A nanobody against a YbaK/aminoacyl-tRNA synthetase-associated domain-containing protein

The surface that this nanobody covers on its target, a YbaK/aminoacyl-tRNA synthetase-associated domain-containing protein, combines alanine-rich helices, exposed backbone and a group of charged side chains. All structures and binding outcomes described here are computed by predicting and evaluating the interface, rather than measured. Numbering runs sequentially along each chain and follows no antibody scheme.

Target sequence: MNEHASPAGTADPVTPDSSATSGSSGSSDGRVTAPFGNFPDVRRAVDCVAELAGPVAALLKEWDAELARAVRYVDTDPELADTAVFCAAYQVPVEASANCVVVAAKRGGETTLAAGVVLATTRLDVNKAVRGHLGARKASFAPMDTAVGESGMEYGGITPVGLPAHWPLLIDAAVAATPWVLIGSGRRRGKLILPGAALAALPGAQVLDGLAT

Starting nanobody: QVQLQESGGGLVQPGSSLRLSCAASGFTFKNTAMHWVRQAPGKGPEWVSSIQGSNGGANYATSVKGRFSISRDNPSKTLYLQMNSLRPEDSAVYYCARINAFDPSSPFLGYFYRGQGTQVTVSS

Modelled complex:
Amino acid sequence: MNEHASPAGTADPVTPDSSATSGSSGSSDGRVTAPFGNFPDVRRAVDCVAELAGPVAALLKEWDAELARAVRYVDTDPELADTAVFCAAYQVPVEASANCVVVAAKRGGETTLAAGVVLATTRLDVNKAVRGHLGARKASFAPMDTAVGESGMEYGGITPVGLPAHWPLLIDAAVAATPWVLIGSGRRRGKLILPGAALAALPGAQVLDGLAT
Amino acid sequence: QVQLQESGGGLVQPGSSLRLSCAASGFTFKNTAMHWVRQAPGKGPEWVSSIQGSNGGANYATSVKGRFSISRDNPSKTLYLQMNSLRPEDSAVYYCARINAFDPSSPFLGYFYRGQGTQVTVSS
């Protein structure tokens, strides 16, 4: 039934759509698949600059190109803030979700900001793990206005991708070992999905044991 | 086209050391983060270690930290894993890998471009 050996025609019809895609990849519209979730439209984050917080987009532009292109972007309802409700709605395994927590650490009268990334099923150990690692006398959750203002990201959307380069970035070993992780986009709307190993390769990232409780 | 070829595996006793090598070609190795992933029979793949491109920052899974050391030689396009104090639970096929940005439909380790792997067996 299918023995018509038509040569693949090299006849190139004159197409009015000569819009040369400036796209460098073979992806026609940037769509990919996601490893989990019921998301109707999964895009490469590098193709979603307008949907990302500015610092996130900037990091993806300068990052290892293959790592950056591995990052998926999915649109999400910003009103679904609770992790369990969010994961049920989008069919995301809760054990694949990670939180990025900004910590204020005091040492010698100076306050510095740092970030810890832990699985959403756990909690960041600020007082023992983060404080101890940073050599600080005191550590606490950073004030919301400070975290938002210094990161250039929105409350509820803070993400390890694109944080200030001088912030210590601490990744719990369980996050790095997770095949695919869901994290914020830097805005309340939208999420990123990427391999945990890619987070371990972020500039300045330090993978630590016992960061979570 | 991307090619990764692992070598240096073998059958060893607990407490032994092995050094794995990975020859890379077909991409700009010095700018690419590289990873070691392993898979034991009947188990899913396990991330072992990562190393950044030109700056060489390295990170390790809890199970190997302090015993394994990842390194790279950018001029020779070679990735290494020094494995010390080997244990029976380290027995696995070890894959040199880079993250695959283009085709999530690849084989079971389809989120990574990888080689054929090298078998490490630690027999007690």

At the start, the binder's CDR3 loop rests I99 on target L67, P195, A197 and A198, and pairs R98 with target E66. Framework residue W47 covers several target alanines, while N59 in CDR2 hydrogen bonds to the target's backbone. Each design below changes the binder, starting from the best design so far.

1. S50I in CDR2 and P104Q in CDR3 give a poorer predicted binder. Originally, S50 grazes target A197 and A200, and P104 grazes target T33 and R72. The variant cannot be placed reliably on the target, so its contacts offer no explanation. The starting design stands.

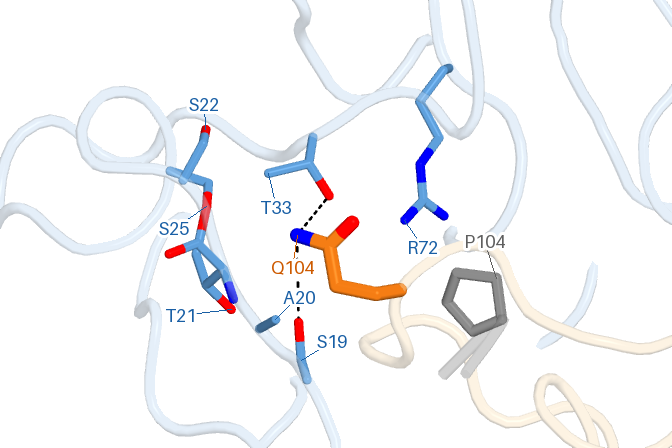
P104Q near target T33 and R72, with the old side chain in gray, the new one in orange and target residues in blue. Here and below, any dashes link polar atoms that lie close in one sampled model; some don't hold up in repeat predictions, and the text doesn't count them.

2. P107D, alone in CDR3, is expected to hurt. The proline has no lasting contact with the target, and the variant's position is uncertain. Proline restricts the backbone, so its loss may loosen this version of the loop. The change is dropped.

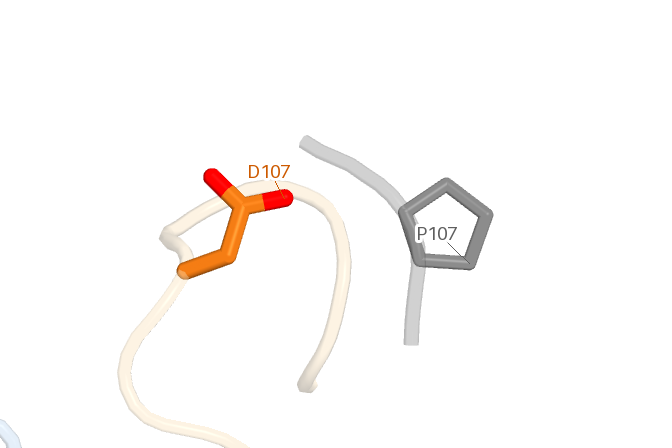
P107D laid onto the earlier design's pose, with no target residue near enough to draw.

3. Combining A33T in CDR1 with F102D in CDR3 makes a better predicted binder. F102 only brushes the target, whereas D102 forms salt bridges with target R44 and R69. Binder T33 keeps the backbone hydrogen bond to target D64 but leaves L67, and as the nanobody shifts, its F112 leaves target A197. Placing an acid beside arginines plausibly explains the gain, though neither change is tested alone. Both are carried forward.

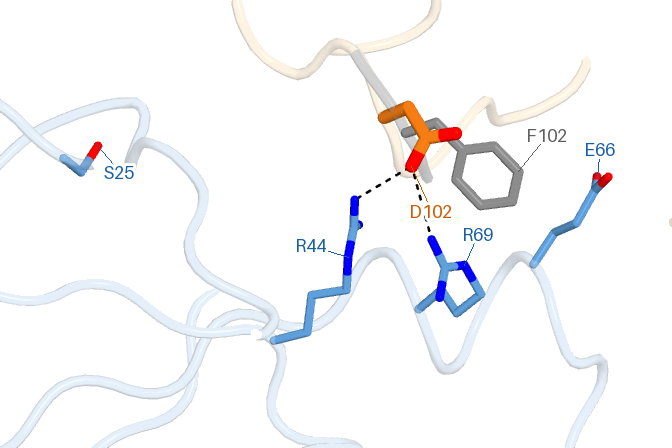
F102D with target R44, E66 and R69.

4. A58T in CDR2, with A101V, S105T and G110F in CDR3, is expected to hurt. Binder A101 lies against target R69 and A70, with backbone hydrogen bonds to R44 and R72. In the shifted complex, V101 reaches target W180 but loses R44 and R69. F110 gains contact with target P195, T105 skims target A34, and T58 stays clear. The added nonpolar contact may not repay the lost hydrogen bond, and none of the changes is kept.

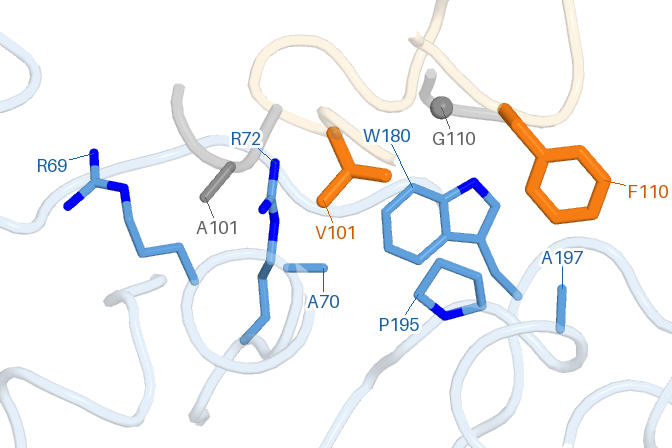
A101V and G110F near target A70, R72, W180 and P195, with the old binder laid onto the new pose.

5. With A101V and D103N in CDR3, the design is a much poorer predicted binder and is set aside. No dependable arrangement of the complex emerges. Since D103 has no stable target contact to lose, suspicion falls on the branched valine at the closely held position 101, although removing a charge could also matter.

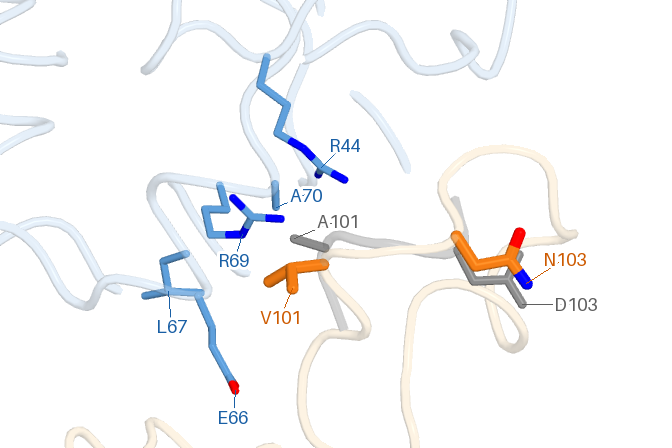
A101V and D103N laid onto the earlier pose, near target R44, E66, R69 and A70.

6. T33I, S50F, Q52M and G110V, spread over all three CDRs, are expected to hurt greatly. Beforehand, binder T33 and Q52 hydrogen bond to target D64 and A201 respectively, while S50 and G110 make little or no contact. Added hydrophobic bulk may suit these sites poorly, but the variant's placement is too uncertain to tell. Design 3 remains the best design so far.

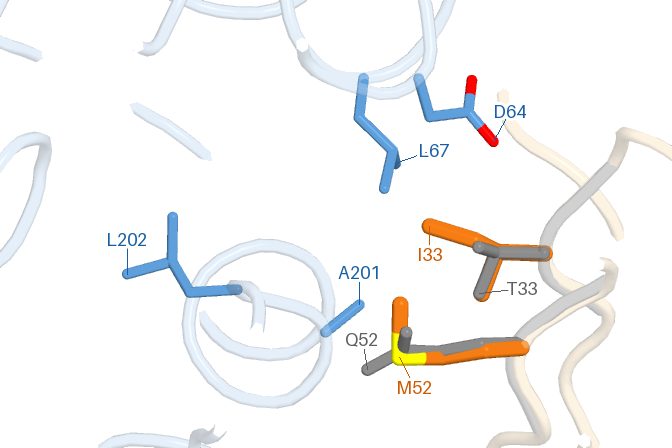
Q52M and T33I laid onto the earlier pose, beside target D64, L67, A201 and L202.

7. Q52I in CDR2, joined by S106P and P107D in CDR3, is expected to help. Position 52 trades a hydrogen bond to the backbone of target A201 for nonpolar contact with that residue. The nanobody shifts: its T33 meets target L67, its S105 gains a backbone hydrogen bond to target W180, and its T62 loses one to target D209. Positions 106 and 107 still make no steady contact. P107D is unfavorable alone in design 2, so the neighboring proline may compensate by restoring loop stiffness. All three changes are kept.

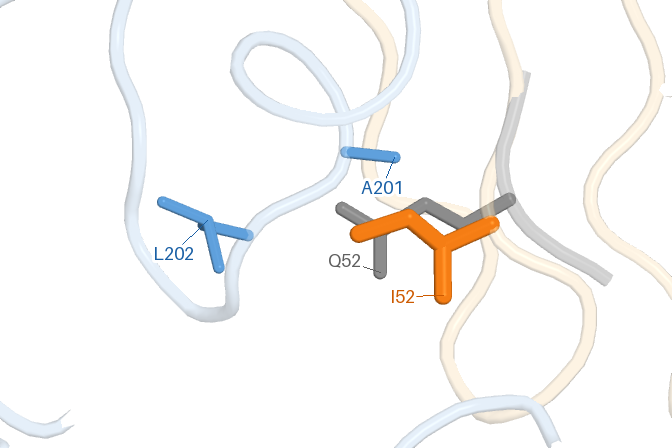
Q52I beside target A201 and L202.

8. T33N in CDR1, with A101Y, D102I and S105V in CDR3, yields a far poorer predicted binder. Every replaced residue makes polar contacts in the best design so far, and isoleucine cannot reproduce the salt bridges from D102 to target R44 and R69. With no trustworthy model of the new complex, the blame cannot be divided. The set is discarded.

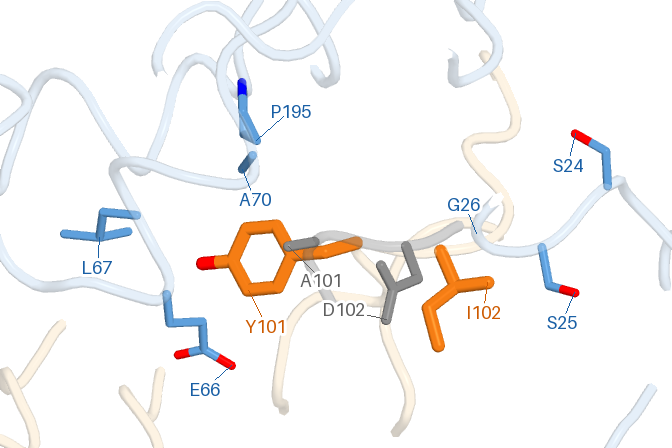
A101Y and D102I with target G26, E66, L67, A70 and P195.

9. I52Q in CDR2, plus A101L and F108A in CDR3, is expected to hurt badly, and is dropped. The variant finds no convincing position on the target. Leucine may crowd the site that holds A101, and F108A removes a ring that rests on target P179. Glutamine at 52 is a less likely culprit, since design 3 accommodates it.

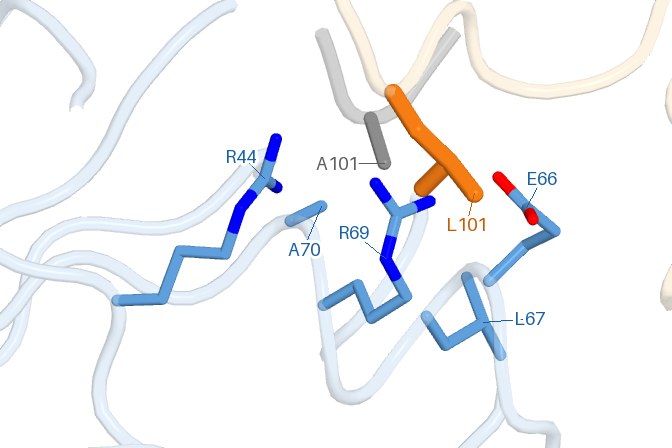
A101L laid onto the earlier pose, among target R44, E66, L67, R69 and A70.

10. A101R by itself makes a much poorer predicted binder. Arginine preserves the backbone hydrogen bonds to target R44 and R72 and adds a salt bridge to E66, while binder T62 regains its bond to target D209. However, the new positive charge sits close to target R69. Repulsion, together with the difficulty of housing a long side chain, probably outweighs the added contacts. Alanine stays.

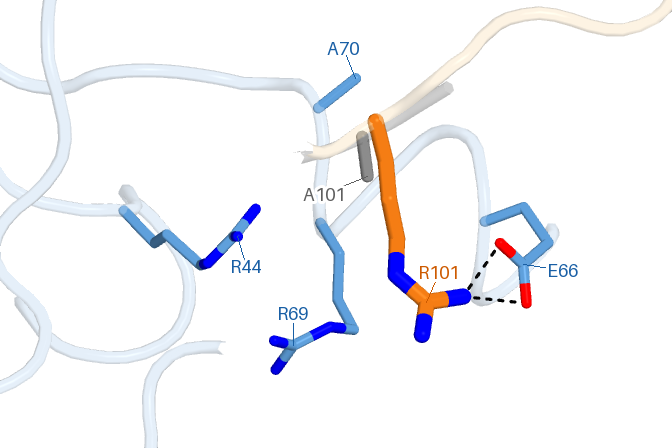
A101R with target R44, E66, R69 and A70.

11. T32K in CDR1 and A101Y in CDR3 are expected to hurt severely. The tyrosine lies against target E66 and P195, giving up alanine's backbone bonds to target R44 and R72, and K32 loses threonine's light touch on target D64. The nanobody moves, breaking hydrogen bonds from its T33 to target D64 and from its N59 to target V207. This suggests that the ring cannot fit where alanine does, though lysine may contribute. Neither change is kept.

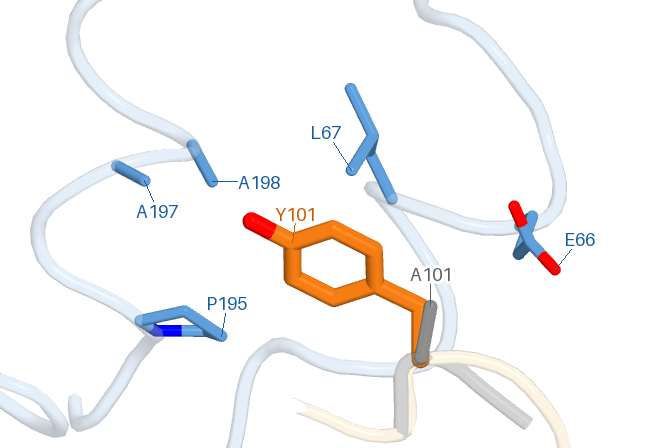
A101Y near target E66, L67 and P195, with the old binder laid onto the new pose.

12. The single CDR1 change T32S gives a better predicted binder and is carried forward. Serine, like threonine, only grazes target D64. Elsewhere, binder A101 gains a backbone hydrogen bond to target E66, and binder P104 loses contact with target W180. The contacts at position 32 do not explain the gain.

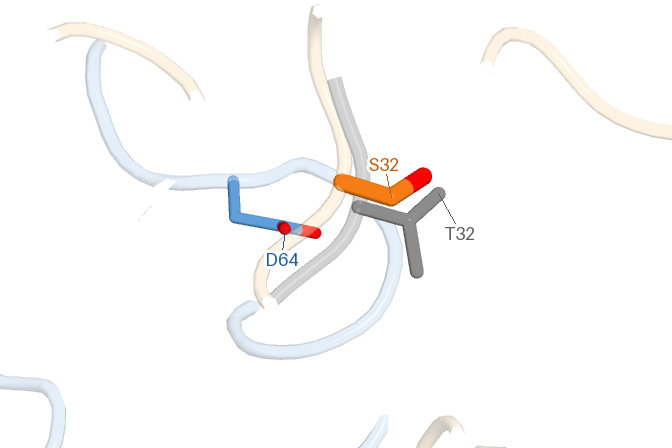
T32S beside target D64.

13. Introducing I52W in CDR2 and A101W in CDR3 produces a far poorer predicted binder, with no reliable placement. I52 already touches target A201, and A101 is nestled against target E66, R69 and A70, so tryptophan may lack room at either site. Design 12 remains the best design so far.

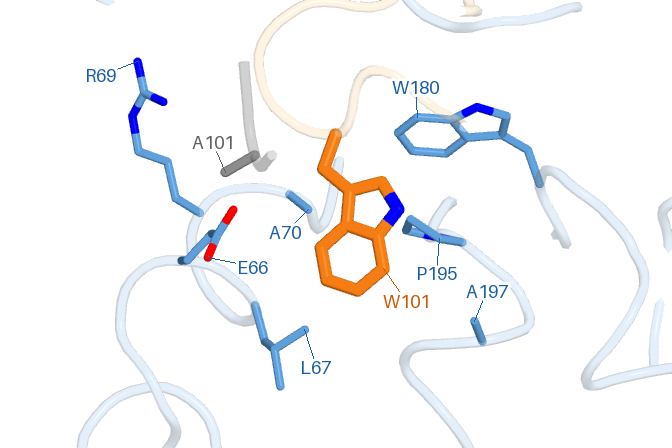
A101W with target E66, R69, A70, W180 and P195.

14. S32Y in CDR1, I52Q and A58T in CDR2, and P104T in CDR3 are together expected to help. Y32 leans on target E66. Where P104 simply touches target T33, T104 hydrogen bonds to it and also contacts target A34, P35 and W180. Q52 makes only glancing contact, and T58 none that lasts. Binder N59 moves a hydrogen bond from target V207 to L202, and binder T62 takes up the V207 backbone. Binder F108 gains target A177 as W47 loses target A176. The new contacts at 32 and 104 are plausible causes, but neither is isolated. All four changes are kept.

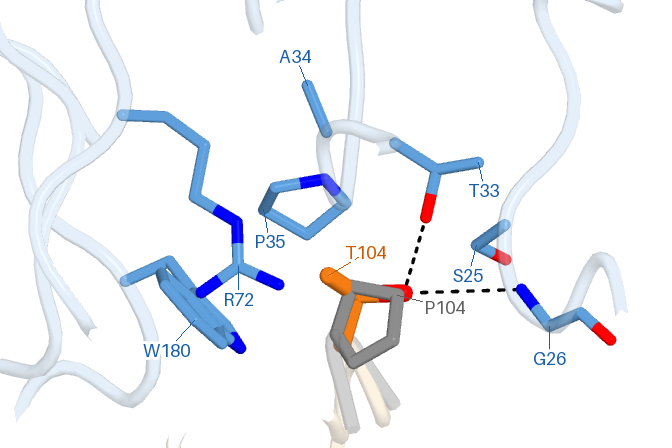
P104T with target T33, A34, P35 and W180.

15. T33Y in the binder's CDR1 is expected to hurt greatly. Tyrosine retains the backbone hydrogen bond to target D64 and lies against D64, L67 and A201, but threonine's additional hydrogen bond to D64 disappears. Binder W47 also loses target A197, while binder T62 gains contact with target D209. The ring probably disturbs the fit despite touching more of the target, so threonine stays.

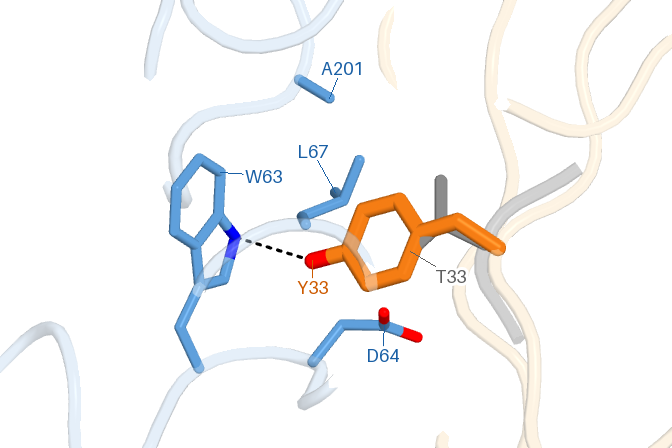
Binder T33Y with target W63, D64, L67 and A201.

Design 14 is the best overall, a far better predicted binder than the start, with a confidently modelled interface. It differs from the start by T32Y, A33T, A58T, F102D, P104T, S106P and P107D.

Final nanobody: QVQLQESGGGLVQPGSSLRLSCAASGFTFKNYTMHWVRQAPGKGPEWVSSIQGSNGGTNYATSVKGRFSISRDNPSKTLYLQMNSLRPEDSAVYYCARINADDTSPDFLGYFYRGQGTQVTVSS

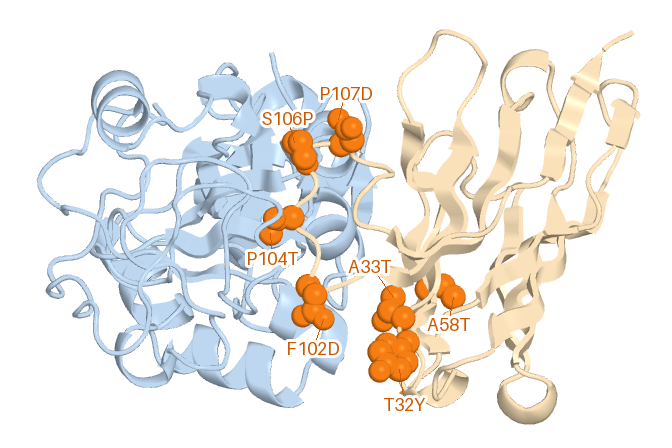
The final complex, with the target in pale blue, the binder in pale orange and side chains that differ from the start as orange spheres.

Against this target, the predictions favor a nonpolar core with well-matched polar contacts around it. Binder W47, I99, F108, Y111 and F112 cover the patch around target P179, P195 and A197, while N59 and T62 hydrogen bond to exposed target backbone. Opposite charges pair binder R98 with target E66, and binder D102 with target R44 and R69. Threonine suits binder positions 33 and 104, where it can both pack and hydrogen bond. Position 32 accommodates tyrosine, and position 52 either glutamine or isoleucine.

The predictions also favor keeping alanine at binder position 101: every design with a larger residue there fares worse, although only arginine is tested alone. They argue against positive charge beside target R69, a bulky ring at binder position 33, and added contact that comes at the cost of hydrogen bonds to target R44 or D64.